# Interface changes in a minibinder against late lactation protein B-like

The surface covered by the binder on late lactation protein B-like, from Didelphinae, comprised several strands and their adjoining loops, with exposed hydrophobic side chains bordered by charged ones. The 64-residue binder met it with two helices, two strands and connecting loops. Every structure and binding outcome described here was computed, not measured.

Target sequence: MKILFLTIALSLFTILQAGPSITSENMFKDKYYINSIVSSMELLENINVTMSPLTFSQFKDGNMEVTLTSKTSGKCEEMKVKLKKTDDPMKFSVDEGKRDVYITKTSVPDHWIIICEGELHGKQIRVAKLVGPNTYANPLAMKEFKEFIKKEGLGDKRIISPSQEESCTPE

Starting binder sequence: DPEEELLDILAKIPFQGVFVSREDLLKIAKKYGFDDDEAEEFFKKHFDIRVDDNGNYLLKLKPQ

A model of the two together, with the target as the first chain:
Amino acid sequence: MKILFLTIALSLFTILQAGPSITSENMFKDKYYINSIVSSMELLENINVTMSPLTFSQFKDGNMEVTLTSKTSGKCEEMKVKLKKTDDPMKFSVDEGKRDVYITKTSVPDHWIIICEGELHGKQIRVAKLVGPNTYANPLAMKEFKEFIKKEGLGDKRIISPSQEESCTPE
Amino acid sequence: DPEEELLDILAKIPFQGVFVSREDLLKIAKKYGFDDDEAEEFFKKHFDIRVDDNGNYLLKLKPQ
Repeated sequence: MKILFLTIALSLFTILQAGPSITSENMFKDKYYINSIVSSMELLENINVTMSPLTFSQFKDGNMEVTLTSKTSGKCEEMKVKLKKTDDPMKFSVDEGKRDVYITKTSVPDHWIIICEGELHGKQIRVAKLVGPNTYANPLAMKEFKEFIKKEGLGDKRIISPSQEESCTPE
Repeated sequence: DPEEELLDILAKIPFQGVFVSREDLLKIAKKYGFDDDEAEEFFKKHFDIRVDDNGNYLLKLKPQ
């Protein structure tokens, strides 16, 4: 009876993990783009925002690093953000525990949803981002993102589509 | 207080990790009574600023 129950539980656990999921082994090092942003604390209307392309790197200890690039004074400069693993495989700690980052897959290959949580002036701020391999959003991934943000209580917020900064390669 | 109101509006930007054009930031500040020079001093006072080659600002809120 206990052996059969464990076998059934493992089978259900495997099925639940068979769909899109995030682990450090599933993050690609290819360049990614922020297709859409939703925030619990909205920016003013008519602000034009730009995003840098992202690269994800994995470390052997399970920590990750996000690298952004931009051209500054004619040089390609990098900005690196370290994500410290937690006991939750989808959750990372950033900025010495001041922020949490959640990363989950969509059903569309190479499309991810990232939620950043932190605090601004004593209030929680939550920012959800759709990440993909193209500068434009995949329609199915966008549909999943819209359903996700509704479940997260952000369905009444404006979806921002940032302009994309040119890719550059540091020397 | 216009300075506090402007700071509350602009402090949301760093959390989104986005670049915003200098022009848009100046337009916002002007609505709160800051001319361009006053606005640049305000931005420098409250934020660490990285400027890209397209004139877009990446803001990081300074500690108190």

Each step introduced two changes into the template, meaning the best design up to that point, and was compared with it.

## The helices and the strands beside them

In step 1, K12I/D52N was predicted to make the binder bind more strongly. In helix 1, Lys12 had touched only target Met41, whereas Ile12 also reached Leu43. In strand 1, Asp52 had placed a negative charge near target Glu165, and neutral Asn52 hydrogen-bonded to it instead. Better hydrophobic packing and relief of repulsion were both plausible contributors, and both changes entered the template.

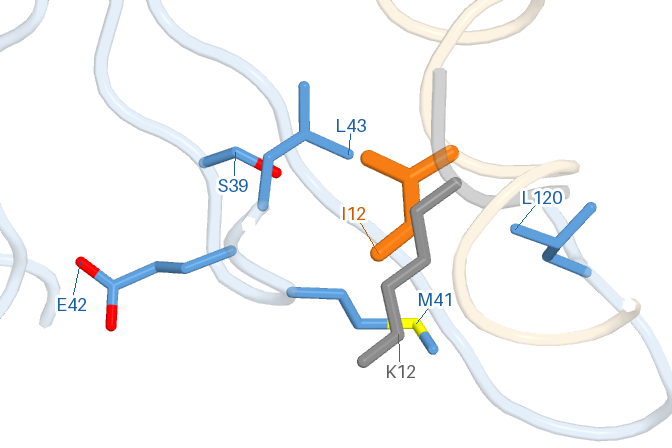
K12I near target Met41 and Leu43, with the old side chain gray, the new one orange and target residues blue. The close-ups each come from a single predicted structure, whose polar contacts are dashed; the text goes by what most predictions agree on, which may be fewer bonds.

In step 2, F15P/L61Q produced a large loss in predicted binding and was discarded. Phe15 of helix 1 had lain against target Arg99, Cys116, Glu117, Gly118, Ile125 and Val127, while Leu61 of strand 2 had only grazed target His121. The variant could not be placed reliably. Proline removed a broad aromatic contact and may also have distorted the helix.

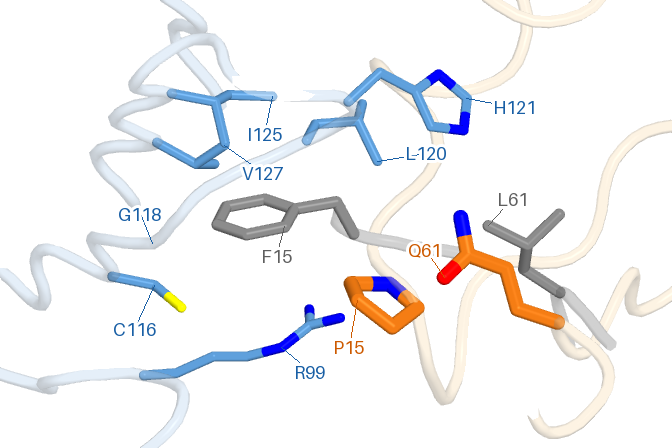
F15P/L61Q laid onto the earlier pose, near target Arg99, Gly118, His121 and Ile125.

The I13T/Q16T variant of step 3 lost predicted affinity and was not kept. In helix 1, Ile13 had rested on target Leu43, which the smaller, more polar threonine scarcely reached. Thr16 preserved the hydrogen bond from its backbone to target Lys129 and exchanged contact with Val127 for Ile37. Poorer cover of target Leu43 was a likely cost.

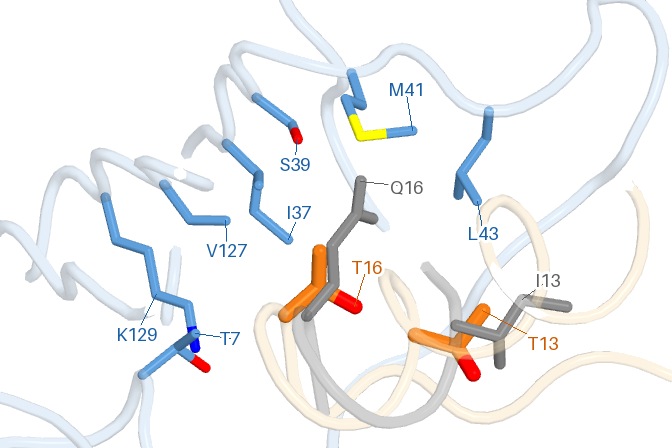
I13T/Q16T near target Ile37, Leu43, Val127 and Lys129.

With D24K/K60I, in step 4, the binder was expected to bind less strongly, so the template stood. Asp24 of helix 2 had touched target Ile47 and hydrogen-bonded to the Asn48 backbone. Lys24 bonded to the target's Asn46 backbone instead, and binder Ile28 and Lys31 lost contacts with the same loop. This loosening apparently outweighed a new contact between Ile60, in strand 2, and target Met79.

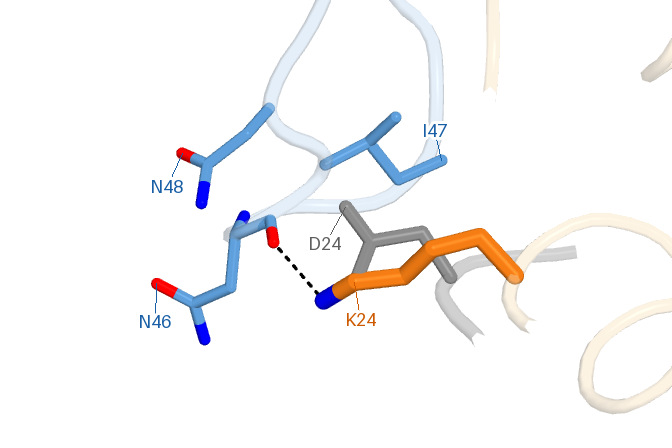
D24K beside target Asn46, Ile47 and Asn48.

## Helix 1 and the target loop around Leu43

In step 5, I9Q/V51I produced a gain in predicted binding, and both changes were carried forward. Ile9 had only brushed target Glu42 and Leu43. Gln9 hydrogen-bonded to the backbone of target Glu42 and Leu44 while lying against Leu43 and Leu44. Position 51, in strand 1, remained marginal to target Thr72, so the longer, polar glutamine was the likelier contributor, although it was not tested alone.

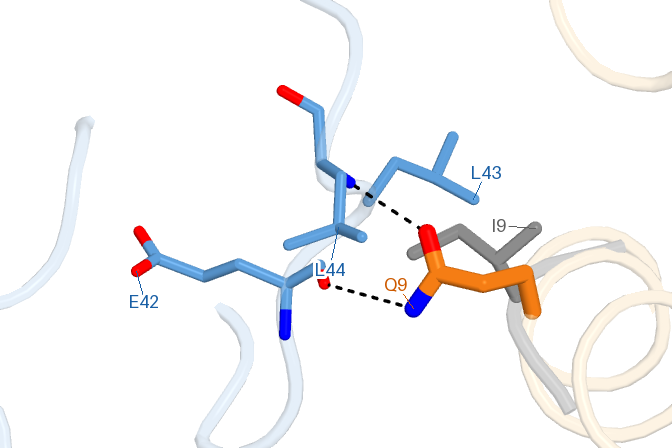
I9Q beside target Glu42, Leu43 and Leu44.

The Q9I/R50Y variant of step 6 lost modelled affinity and was set aside. Restoring isoleucine removed the hydrogen bonds to the target loop. In strand 1, Arg50 had formed a salt bridge with target Glu77 and touched Met79, whereas tyrosine found no steady partner. Either loss could have mattered.

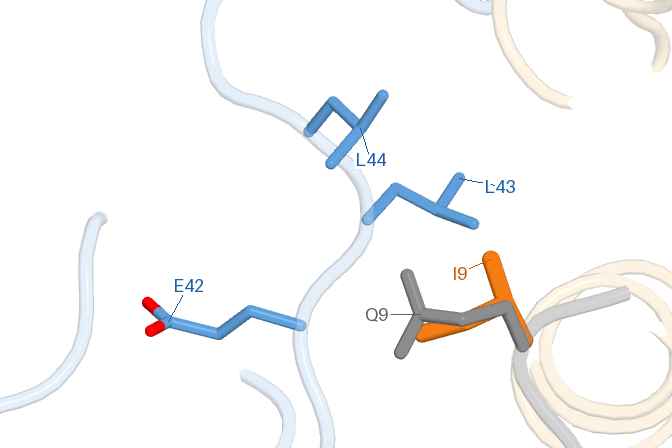
Q9I beside target Glu42, Leu43 and Leu44.

After Q16Y/N52S, in step 7, the binder was predicted to bind about as strongly, and the template was retained. Tyr16 reached target Ile37, Ser39, Leu43 and Ile160 and added hydrogen bonds to the Met41 and Leu43 backbone. Ser52 maintained the bond to target Glu165. Binder Gln9 and Ile12 lost contacts with target Glu42, however, and binder Asn54 lost its bond to Glu165, perhaps offsetting the additions.

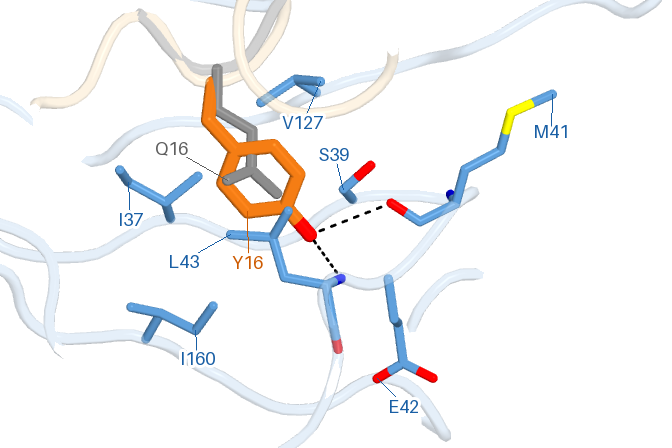
Q16Y near target Ile37, Ser39, Met41, Leu43 and Ile160.

In step 8, Q16P/N56A produced a large loss in computed binding and was rejected. Pro16 lacked the backbone bond to target Lys129 and, in a shifted pose, met target Leu68 and Val81. In strand 2, Ala56 gave up the bond that asparagine had made to target Glu165. Disruption of the end of helix 1 by proline was a reasonable inference.

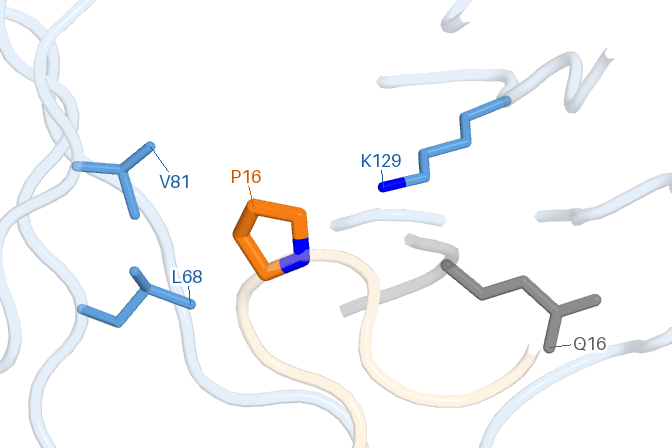
Q16P with the old binder laid onto the new pose, near target Leu68, Val81 and Lys129.

The Q9V/I28A variant of step 9 lost predicted affinity and was dropped. Val9 still touched target Leu44, but its side chain could not hydrogen-bond to the loop. In helix 2, Ile28 had leaned on target Glu45 and Ile47, whereas alanine hardly reached the target. The salt bridge from binder Lys27 to target Glu45 also disappeared, suggesting a looser hold by both helices.

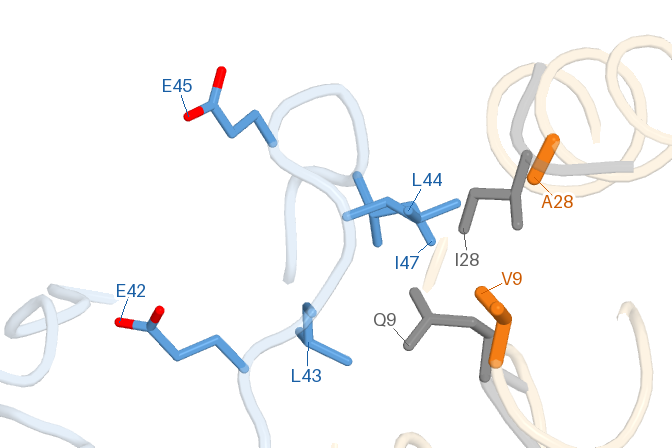
Q9V/I28A along target Glu42, Leu43, Leu44, Glu45 and Ile47.

With I12K/F15L, in step 10, the binder was expected to bind less strongly, and neither change was kept. Ile12 had contacted target Met41, Glu42, Leu43 and Ile125, of which lysine retained only Met41. Leu15 still met target Arg99 and Ile125 but missed Gly118. A flat ring probably covered that glycine better than a branched side chain did.

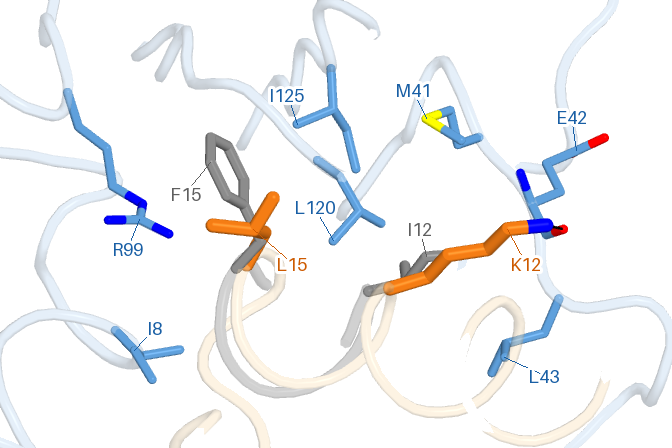
I12K/F15L near target Met41, Leu43, Arg99 and Ile125.

In step 11, D8N/Q16Y produced no net change in predicted binding, leaving the template in place. Asn8 of helix 1 kept the aspartate's hydrogen bond to target His121 and added packing there. Tyr16 gained target Ile37, Ser39, Val127 and Ile160, while binder Gln9 and Ile12 again lost contacts with target Glu42. As in step 7, tyrosine was accommodated without evident benefit.

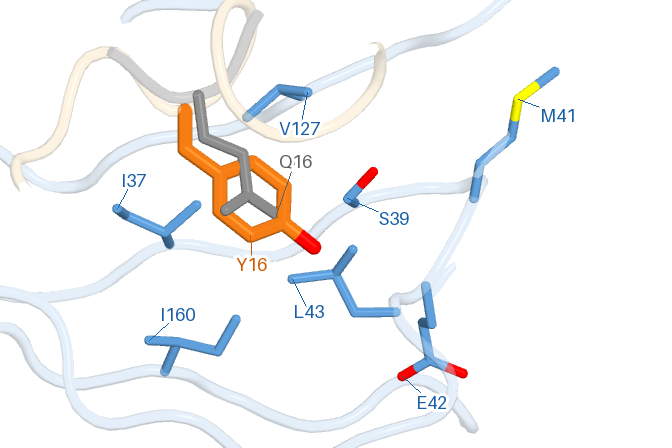
Q16Y near target Ile37, Ser39, Val127 and Ile160.

## The binder loops and flanking helices

The Y32V/D53S variant of step 12 lost computed affinity and was not adopted. Position 32, in helix 2, barely met target Leu44 before or after. Asp53, in the loop between the binder's strands, had packed against target Lys71 and Thr72 and hydrogen-bonded to the Ser73 and Gly74 backbone. Serine kept only the backbone pairing with target Lys71, suggesting that the carboxylate suited this turn better.

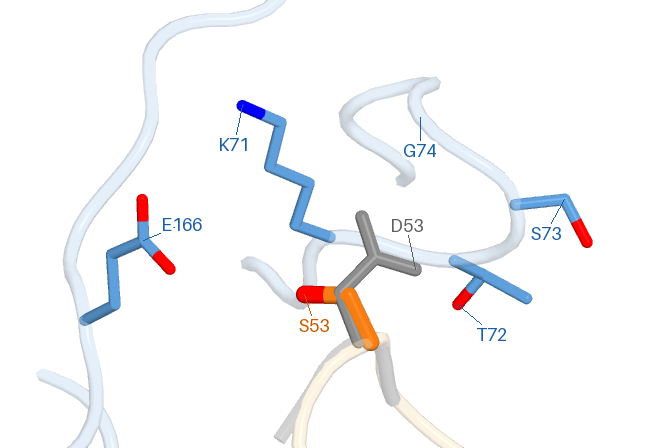
D53S beside target Lys71, Thr72, Ser73 and Gly74.

After F15M/F19I, in step 13, the binder was predicted to bind about as strongly, and the template stayed unchanged. Flexible Met15 reproduced the phenylalanine's contacts with target Arg99, Gly118 and Ile125. In the loop after helix 1, Ile19 preserved the backbone pairing and packing with target Thr50, trading Ser70 for Glu165. Neither position seemed strictly to require a ring.

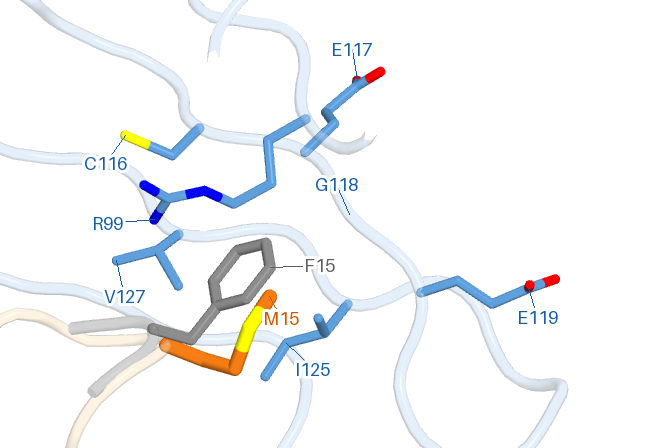
F15M near target Arg99, Gly118 and Ile125.

In step 14, Y32W/D53F produced a loss in modelled binding and was discarded. Trp32 made fuller contact with target Leu44 than tyrosine had. Phe53 kept its packing and backbone pairing with target Lys71 but, like serine, lost the bonds to Ser73 and Gly74. Added bulk apparently did not compensate for those polar contacts.

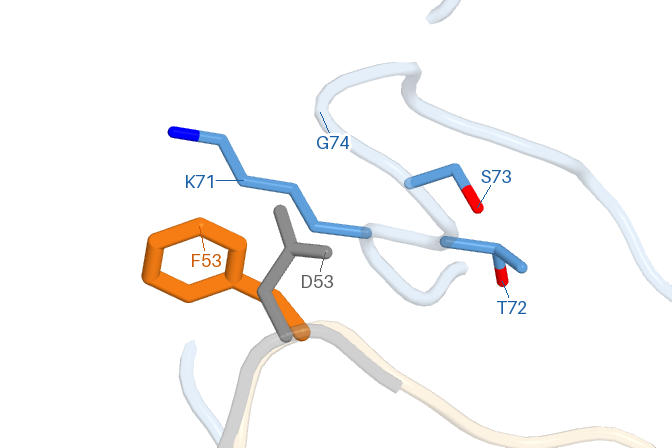
D53F beside target Lys71, Thr72, Ser73 and Gly74.

The F19W/N56L variant of step 15 gained predicted affinity and became the template. Trp19 retained the phenylalanine's contacts with target Thr50 and Ser70, extended to Met51 and formed hydrogen bonds with Ser52 and Glu165. Leu56 exchanged a bond to target Glu165 for packing on Thr50. The indole, with its broad face and NH group, plausibly suited this partly polar patch, although the two changes were not separated.

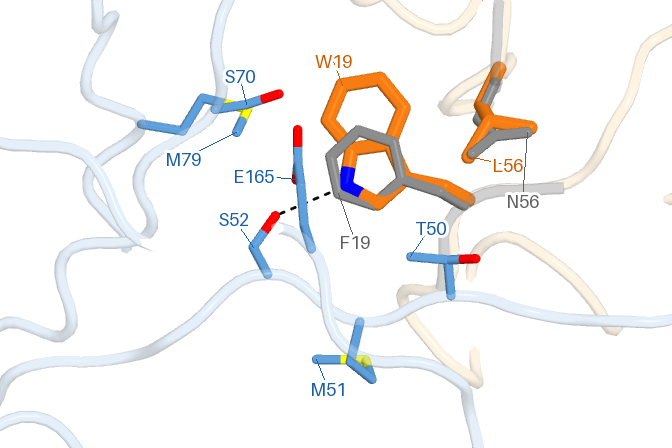
F19W/N56L near target Thr50, Met51, Ser52, Ser70 and Glu165.

With I12S/D24L, in step 16, the binder was predicted to bind far less strongly, and the pair was rejected. Ser12 kept target Met41 but lost Leu43. Leu24 touched target Glu45, forfeiting the aspartate's contact with Ile47 and its bond to the Asn48 backbone. Weakening two holds on the same target loop may explain the size of the loss.

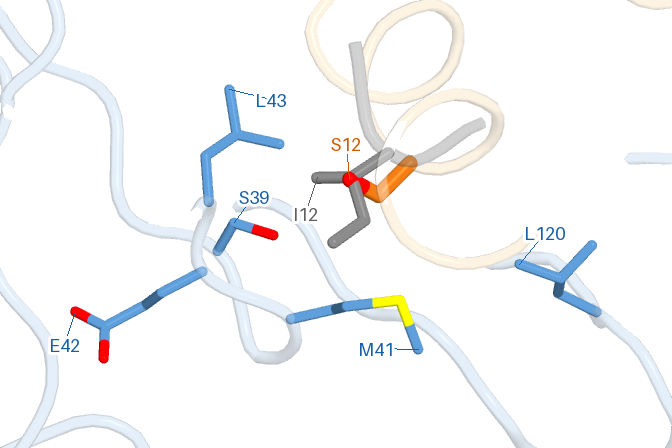
I12S near target Met41, Glu42 and Leu43.

## The whole interface

The best design came from step 15 and carried I9Q/K12I/F19W/V51I/D52N/N56L. Its interface was modelled with confidence, and its predicted binding was far stronger than that of the starting binder.

Final binder sequence: DPEEELLDQLAIIPFQGVWVSREDLLKIAKKYGFDDDEAEEFFKKHFDIRINDNGLYLLKLKPQ

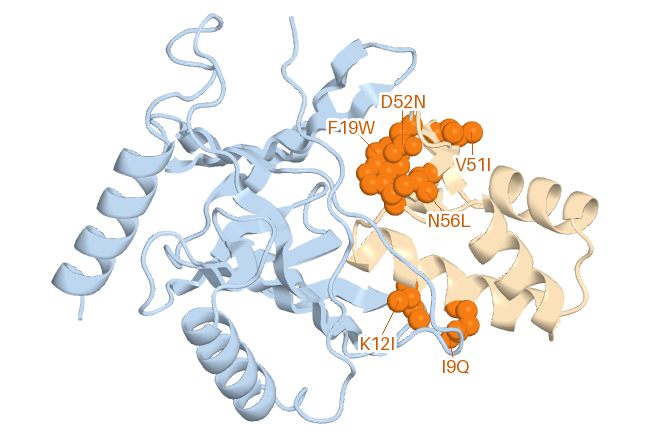
The final complex, with the target pale blue, the binder pale orange and side chains differing from the start shown as orange spheres.

Although paired changes left individual contributions uncertain, the predictions favored a hydrophobic face on helix 1: isoleucines at 12 and 13 against target Leu43, and phenylalanine or methionine at 15 over target Gly118 and Ile125. They also favored binder Ile28 against target Ile47, and Trp19 together with Leu56 around target Thr50.

Around this packing, the predictions favored side chains able to bond to the target's loop backbone, namely Gln9, Asp24 and Asp53. Binder Arg50 complemented target Glu77, and a neutral polar residue at 52 suited target Glu165. Position 16 accepted glutamine or tyrosine with its backbone bond to target Lys129 intact. The predictions disfavored proline at 15 or 16, small or charged replacements for the packing isoleucines, and trading the backbone-bonding side chains for hydrophobic ones.